Designing a minibinder against a Lapidilactobacillus HAD superfamily hydrolase

The target was a hydrolase of the haloacid dehalogenase (HAD) superfamily from Lapidilactobacillus. The site lay near its C terminus, across the last helix and the neighbouring strands and loops.

Target sequence: MLKAVIFDMDGVLINSEPYYLQQRLDYFKLLGIDVSDEHVQNMTGGNMKIALPQLLPGKTTAQYARIRRGYRYFKSQHPQDFNAMLMPDTRRVLQHLKEQNIRMALASSSDRQTINTMLTTTGLEEYFETTLSGEDFERSKPDPSIYLTALEKLAIDAKDAAAVEDSEMGIAAAKAAGIFTFAVAVDDPRVATDQSQADYRLRKLGQLPGAVTLMRGHLQ

Starting binder, 64 residues: LKGLTYEEFKKAFKEDFKEIYEEFLKKNKPKSEEQLEIFEDANRQTFKYFFKKAEEAWKKAQKQ

A model of the two together, with the target as the first chain:
Amino acid sequence: MLKAVIFDMDGVLINSEPYYLQQRLDYFKLLGIDVSDEHVQNMTGGNMKIALPQLLPGKTTAQYARIRRGYRYFKSQHPQDFNAMLMPDTRRVLQHLKEQNIRMALASSSDRQTINTMLTTTGLEEYFETTLSGEDFERSKPDPSIYLTALEKLAIDAKDAAAVEDSEMGIAAAKAAGIFTFAVAVDDPRVATDQSQADYRLRKLGQLPGAVTLMRGHLQ
Amino acid sequence: LKGLTYEEFKKAFKEDFKEIYEEFLKKNKPKSEEQLEIFEDANRQTFKYFFKKAEEAWKKAQKQ
Repeated sequence: MLKAVIFDMDGVLINSEPYYLQQRLDYFKLLGIDVSDEHVQNMTGGNMKIALPQLLPGKTTAQYARIRRGYRYFKSQHPQDFNAMLMPDTRRVLQHLKEQNIRMALASSSDRQTINTMLTTTGLEEYFETTLSGEDFERSKPDPSIYLTALEKLAIDAKDAAAVEDSEMGIAAAKAAGIFTFAVAVDDPRVATDQSQADYRLRKLGQLPGAVTLMRGHLQ
Repeated sequence: LKGLTYEEFKKAFKEDFKEIYEEFLKKNKPKSEEQLEIFEDANRQTFKYFFKKAEEAWKKAQKQ
């Protein structure tokens, strides 16, 4: 019987990538840099370390590091509005699963402070028995360690859990842990991901409770 | 499982899976054609997963 669901945060519970992209664009505009449509694609889900040499070639390593430090400070002065970022179905889905006595965990690549701020600001902390941050793991997704640790903390077998992901790397991590994996469709055309390894494709998160009920009938 | 031919196994699995879905629909009566399509899609997507697991268990049982 399905006993638990392990959620990713970004792209599943919150629609965060458009917000993260806008933060990067706002910082570059502050620096006097207009980002072309081609470079926007390079920044989606992106790493500033990779994007900066493409946008501002000919800088030293120290100069790029200074720009990245300035970006971290810029972000600290422009806090994220996690309530505005919630997926439409997040609250209803979590409440429905709680009422069905489904145990829930969070397994996110984000740092601990980001996860805690999201949960506190949105009031979602009560739903998650355990929350795991990628900063606590030597290897990131697609390595299964974060999902294996979630199973351990829930004290359940992989066959009694499901995962909800949106990214190729996140799906690979959950599958490598032996967990039935849902993929939530990505509606942003600037965010491309291969979800074909997932066991179940949800058009939206709101479809999850019905699917969980079906799966519980088959996992007896 | 042990002693079923593959065809007998497939038939039994399909019948059990269909019965479970029919029971689901009785409890979770769709409120619209769109909701019915969501349930039909869920049924198709869970069938492939559960059939593969059941098939692996059947194969293992034949080797023992």

All structures and outcomes here were computed rather than measured, with each effect judged by comparing predicted interfaces.

The starting binder used two helices. From helix 1, Phe17, Ile20 and Phe24 met the target's last helix between Thr213 and His218. Helix 2 ran from target Gln207 across Tyr200 to Phe180 and Leu219. Each design was made from, and compared with, the best one so far, called the parent.

The first design changed Ile38 to Arg in helix 2, where the isoleucine had rested against target Gln207. The result was a large predicted loss, and the parent was kept. The variant could not be placed reliably on the target, so it was only an inference that a long, charged side chain suited this spot less than a compact hydrophobic one.

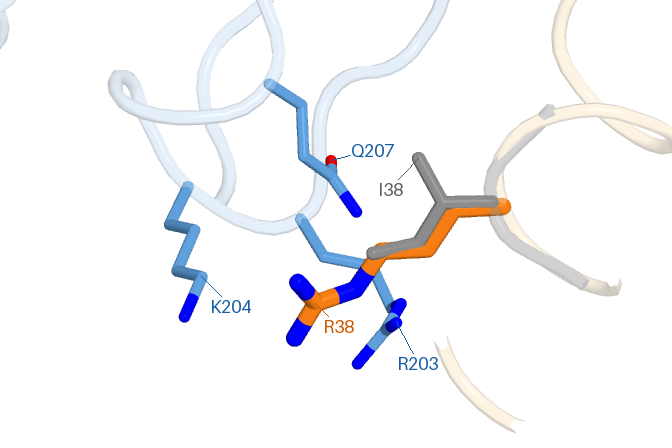
Binder Ile38 to Arg, laid onto the parent's pose near target Arg203, Lys204 and Gln207, with the old side chain gray, the new one orange and target residues blue. Here and below, any dashes link polar atoms that lie close in one sampled model; the text counts only contacts that most of the models share.

The next design combined Ile20 to Gln with Gln45 to Tyr. Ile20 had touched target Gly217 and His218, while Gln45 had lain against Tyr200 and hydrogen-bonded to the Arg201 backbone. The modelled interface deteriorated sharply, and both mutations were dropped. No dependable arrangement emerged. Losing either the hydrophobic contact or the hydrogen bond could have been responsible.

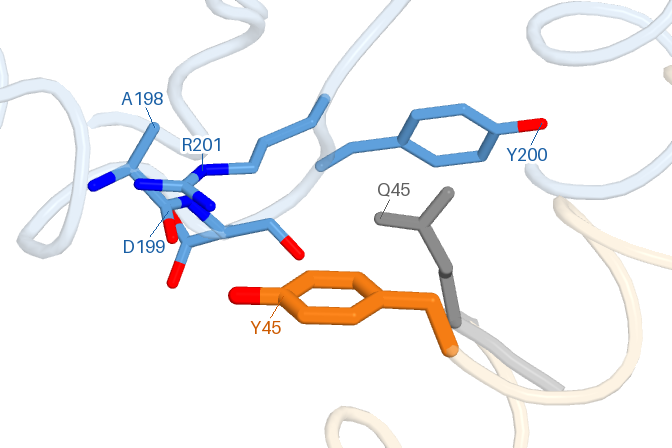
Binder Gln45 to Tyr, laid onto the parent's pose beside target Asp199, Tyr200 and Arg201.

Lys53 to Ser altered a helix 2 residue with no persistent target contact. It gave a predicted loss and was set aside. The binder's placement became uncertain, which the contacts did not explain, although serine's lower helix propensity may have contributed.

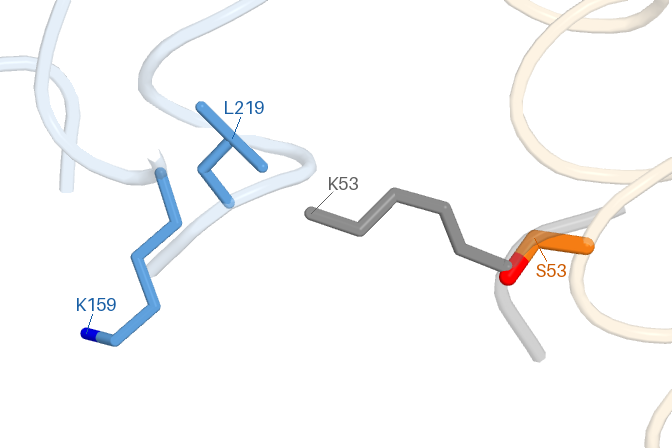
Binder Lys53 to Ser, with target Lys159 and Leu219.

Phe24 to Asp and Phe50 to Ile replaced an aromatic ring on each helix. Phe24 had covered target Thr213 and Leu214, and Phe50 had met Met215, His218 and Leu219. A large predicted loss followed, leaving the parent in place. The complex had no trustworthy geometry. A carboxylate beside a leucine and a smaller side chain at position 50 were both plausible costs, but they were not separated.

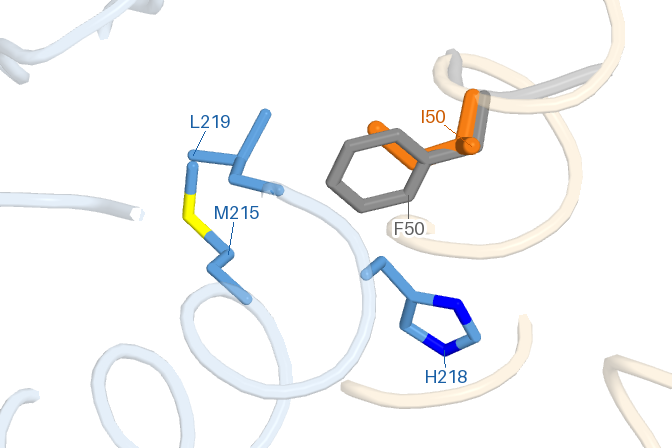
Binder Phe50 to Ile, laid onto the parent's pose by target Met215, His218 and Leu219.

Phe39 to Tyr added a hydroxyl to a helix 2 ring that had only grazed target Leu214. The modelled interface improved, and this design became the parent. Tyr39 settled against target Gly210, and binder Glu34 gained a salt bridge to target Lys204. Glycine leaves the backbone of a helix exposed, and a ring with a polar tip may have suited that surface better.

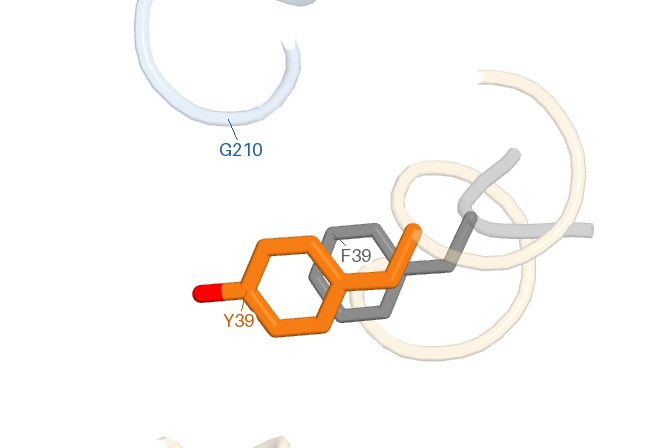
Binder Phe39 to Tyr, with target Gly210.

In helix 1, Glu23 to Met changed a residue that made no lasting contact with the target. The prediction was essentially unchanged, so Glu23 stayed. Methionine found no regular partner either, which suggested that its hydrophobic surface went unused.

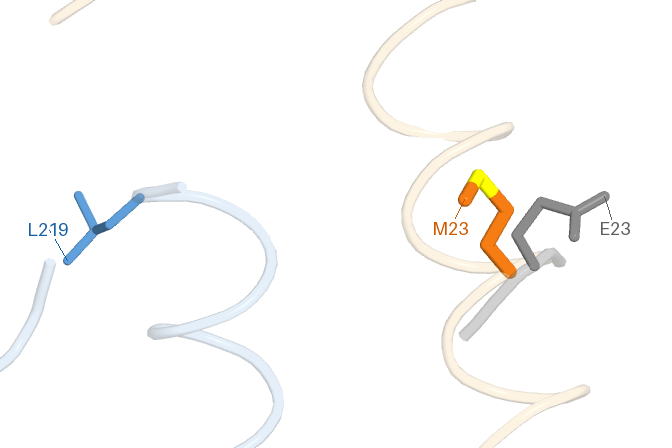
Binder Glu23 to Met, with target Leu219.

Glu19 to Lys was then paired with Thr46 to Tyr. Glu19, in helix 1, had no consistent target partner, whereas Thr46, in helix 2, touched target Tyr200 and Met215. The pair brought a predicted gain, and both were carried forward. Lys19 remained unengaged. Tyr46 reached target Phe180, Tyr200, Ala211, Leu214 and Met215 and hydrogen-bonded to the Ala211 backbone. Binder Tyr49 picked up target Asp199, while the Glu34 salt bridge disappeared, as did the contacts of binder Ala42 with Leu214 and binder Phe50 with Met215. Filling the hydrophobic pocket beside the target's last helix seemed the likeliest reason for the gain, though a charge effect from Lys19 could not be excluded.

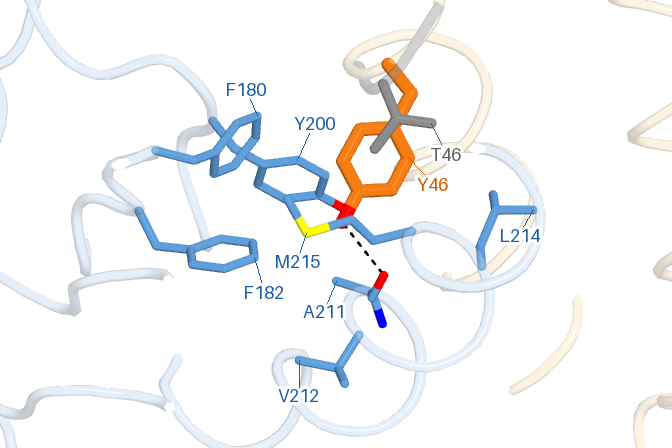
Binder Thr46 to Tyr among target Phe180, Tyr200, Ala211, Leu214 and Met215.

Gln45 to Lys and Tyr46 to Leu changed neighbours in helix 2, the first bridging target Tyr200 and Arg201, the second occupying that pocket. The modelled interface deteriorated greatly, and neither was retained. Lys45 preserved the glutamine's contacts, including the hydrogen bond. Leu46 kept target Tyr200, Leu214 and Met215 but lost Phe180 and Ala211, along with the bond to its backbone. This pointed to an underfilled pocket, although a positive charge near target Arg201 might also have hurt.

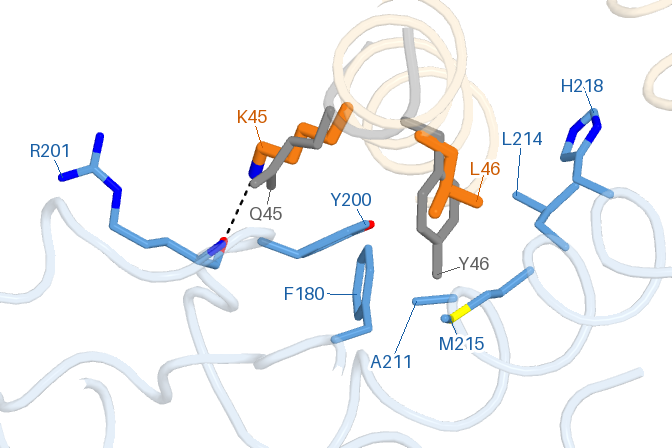
Binder Tyr46 to Leu and Gln45 to Lys, with target Phe180, Tyr200, Arg201, Ala211 and Met215.

Tyr46 to Val changed the pocket residue alone, replacing the ring that spanned target Phe180 and Ala211. This was a predicted loss, and tyrosine stayed. Valine touched target Tyr200, Leu214, Met215 and His218 but neither Phe180 nor Ala211, and binder Tyr21 lost its contact with Leu214. The short side chain probably left space unfilled, and it could offer no hydrogen bond.

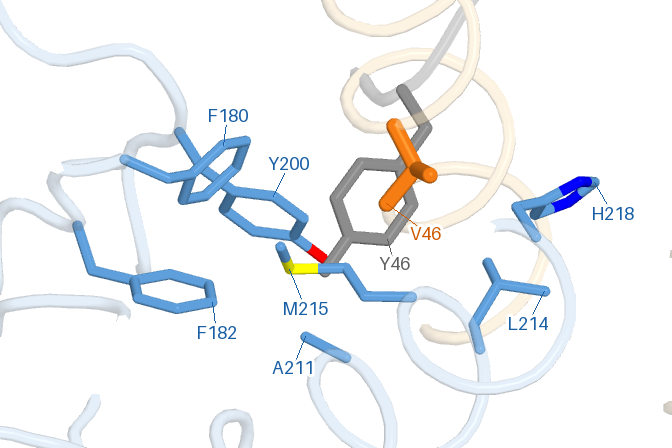
Binder Tyr46 to Val, with target Phe180, Tyr200, Ala211, Leu214, Met215 and His218.

Tyr46 to Trp put a larger ring among the same target residues. The modelled interface deteriorated, so the parent stood. Tryptophan retained all the tyrosine's partners, including the Ala211 hydrogen bond, and added target Phe182, but binder Ala42 came away from target Tyr200. The extra bulk may have disturbed the seating of helix 2. Reaching more residues did not amount to a better fit.

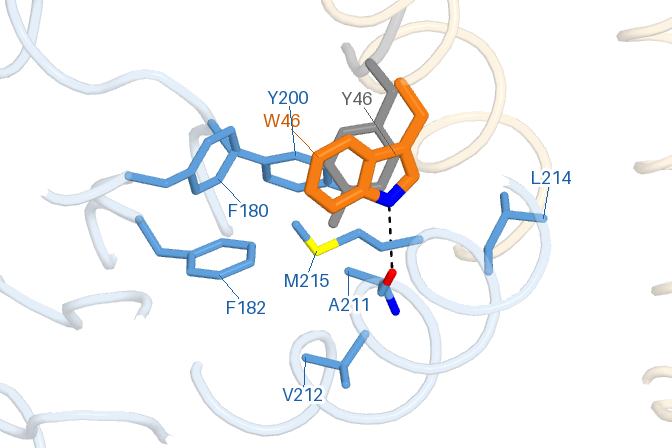
Binder Tyr46 to Trp, with target Phe180, Phe182, Tyr200, Ala211 and Met215.

Glu34 to Asp and Asp41 to Ile both fell in helix 2. In this parent Glu34 had no stable target contact, and Asp41 only brushed target Tyr200 and Arg201. The predicted loss was large, and the pair was discarded. The binder no longer took up a well-defined position. Such sparse contacts did not account for this, though removing a negative charge near target arginines or weakening the helix might have mattered.

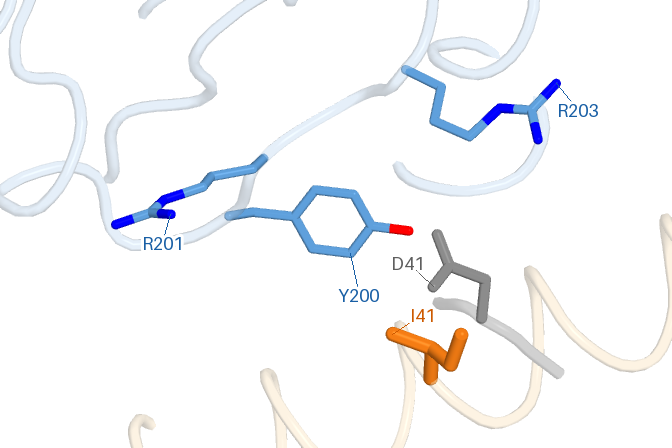
Binder Asp41 to Ile, with target Tyr200, Arg201 and Arg203.

Another design joined Tyr21 to Trp, in helix 1, with Phe50 to Tyr, in helix 2. Tyr21 had leaned on target Leu214, and Phe50 on His218 and Leu219. The modelled interface held about level, and the parent was retained. Trp21 still met Leu214, Tyr50 kept only Leu219, and binder Ala42 regained Leu214. The aromatic exchanges were either each near neutral or offset one another.

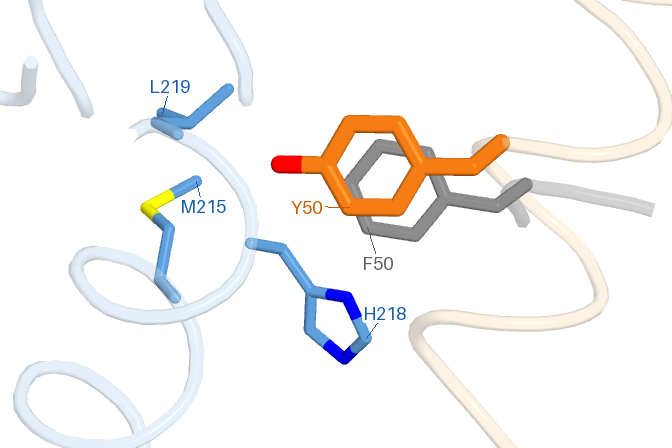
Binder Phe50 to Tyr, with target Met215, His218 and Leu219.

Phe50 to Tyr was also combined with Ile20 to Arg. In the parent, Ile20 touched target His218, and Phe50 touched His218 and Leu219. This produced a large predicted gain, and both mutations entered the parent. Arg20 lay against His218 and Tyr50 against Leu219. Elsewhere, binder Tyr21, Phe24 and Ile38 gained contacts with target His218, Gly217 and Gly210, respectively, suggesting a closer fit along the target helix. Comparison with the preceding design pointed toward Arg20, whose long chain could pack while leaving its charge exposed, but it was never tested without Tyr50.

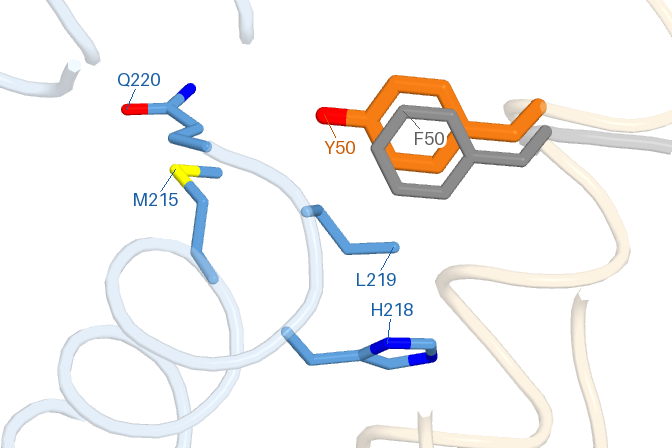
Binder Phe50 to Tyr, with target Met215, His218, Leu219 and Gln220.

Tyr49 to Met replaced a helix 2 ring that lay across target Phe180 and Asp199. The modelled interface deteriorated markedly, and Tyr49 was kept. Methionine held Phe180 but lost Asp199, and the return of the salt bridge between binder Glu34 and target Lys204 did not compensate. Tyrosine probably suited this mixed surface by offering both a ring and a polar tip.

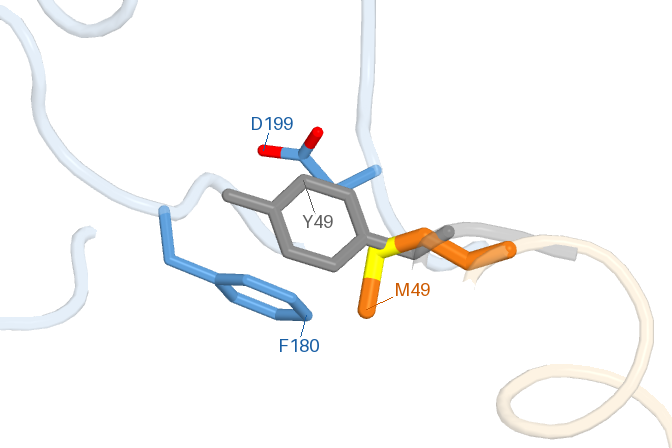
Binder Tyr49 to Met, with target Phe180 and Asp199.

Asn43 to Val changed a helix 2 residue that hydrogen-bonded to target His218. A predicted loss resulted, so asparagine remained. Valine made only glancing contact with target Leu214, and binder Ala42 lost its own contact there. The missing hydrogen bond was the simplest explanation, perhaps compounded by a beta-branched residue in a helix.

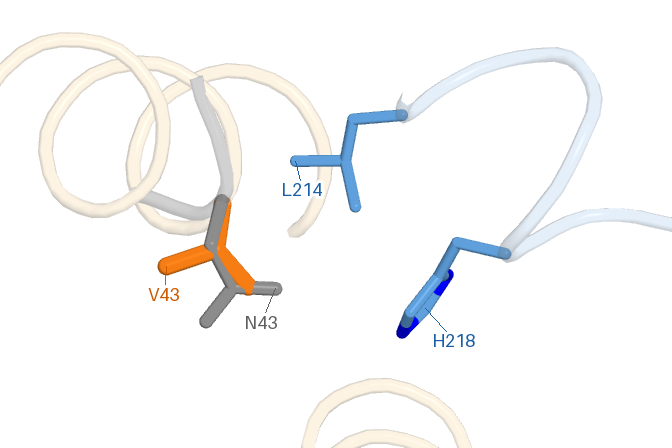
Binder Asn43 to Val, with target Leu214 and His218.

Arg20 to Lys came together with Asp41 to Ala. Arg20 had rested on target His218, and Asp41 had just skimmed Tyr200. The design showed a large predicted loss and was not taken forward. The binder adopted a different pose, with Lys20 scarcely reaching target Leu219 and Ala41 against Phe180. Either mutation could have caused the shift. Both designs that removed Asp41 had fared badly, but each carried a second mutation.

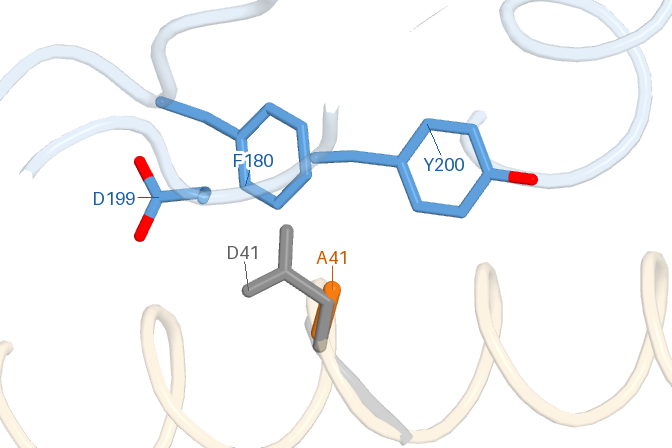
Binder Asp41 to Ala, with the parent laid onto the new pose near target Phe180, Asp199 and Tyr200.

Phe17 to Leu and Tyr46 to Leu exchanged two rings for aliphatic side chains. Phe17 had contacted target His218 and Leu219, and Tyr46 filled its pocket, by now also touching Leu219. The modelled interface deteriorated, and both rings stayed. Leu17 kept Leu219 and formed a backbone hydrogen bond to His218, while Leu46 kept every partner except Ala211. Binder Ala42 gained target Ala211, but the hydrogen bonds from binder positions 46 and 43 were gone. Those polar losses may have outweighed the new contacts.

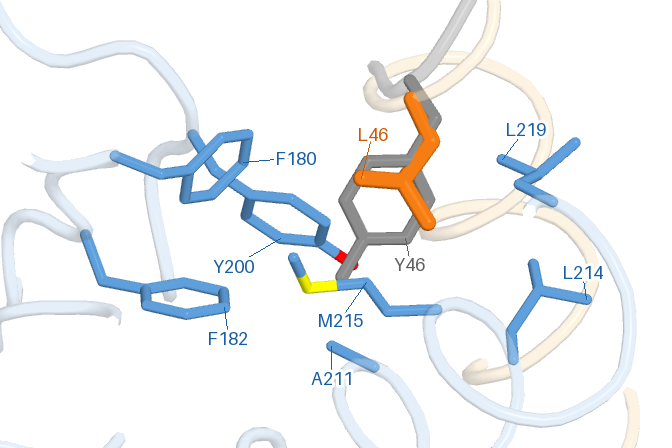
Binder Tyr46 to Leu, with target Phe180, Tyr200, Ala211, Leu214, Met215 and Leu219.

Phe17 to Tyr and Arg20 to His altered helix 1, where both old residues met target His218 and Phe17 also met Leu219. The outcome was a predicted loss, and neither was adopted. The new side chains kept the same partners, but binder Asn43 again lost its hydrogen bond to His218. Altered packing around that histidine was a possible cause, with neither mutation isolated.

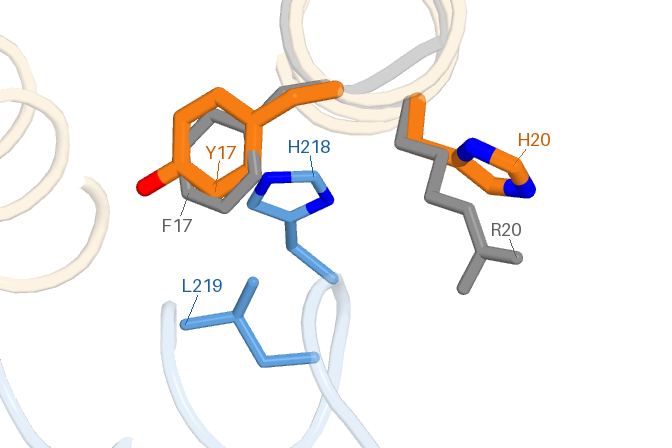
Binder Phe17 to Tyr and Arg20 to His, with target His218 and Leu219.

The best design overall carried Glu19 to Lys, Ile20 to Arg, Phe39 to Tyr, Thr46 to Tyr and Phe50 to Tyr. It showed a large predicted gain over the start, and its interface was modelled with confidence.

Final binder: LKGLTYEEFKKAFKEDFKKRYEEFLKKNKPKSEEQLEIYEDANRQYFKYYFKKAEEAWKKAQKQ

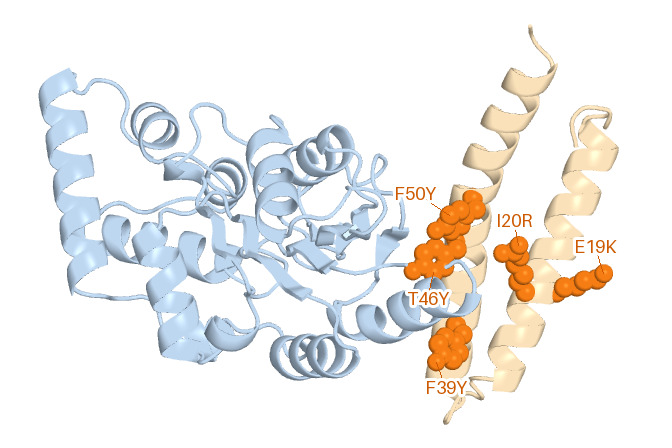
The whole final complex, with the target pale blue, the binder pale orange and side chains that differ from the start as orange spheres.

The predictions favored a binder anchored by tyrosines on helix 2. Tyr46 filled the pocket lined by target Phe180, Tyr200, Leu214 and Met215 while bonding to the Ala211 backbone, Tyr49 covered target Phe180 and Asp199, and Tyr39 lay on target Gly210. They also favored hydrophobic Ile38 by target Gln207 and polar Asn43 at target His218. On the less direct evidence of paired mutations, they preferred Gln45 at the target Arg201 backbone, Phe17 and Phe24 along the target helix, and Arg20 together with Tyr50 around target His218 and Leu219.

The predictions disfavored smaller aliphatic residues or tryptophan at binder position 46, methionine at 49, arginine at 38 and valine at 43. They also argued for caution with Lys53 and possibly Asp41, since designs that replaced them lost ground although neither residue made much contact with the target.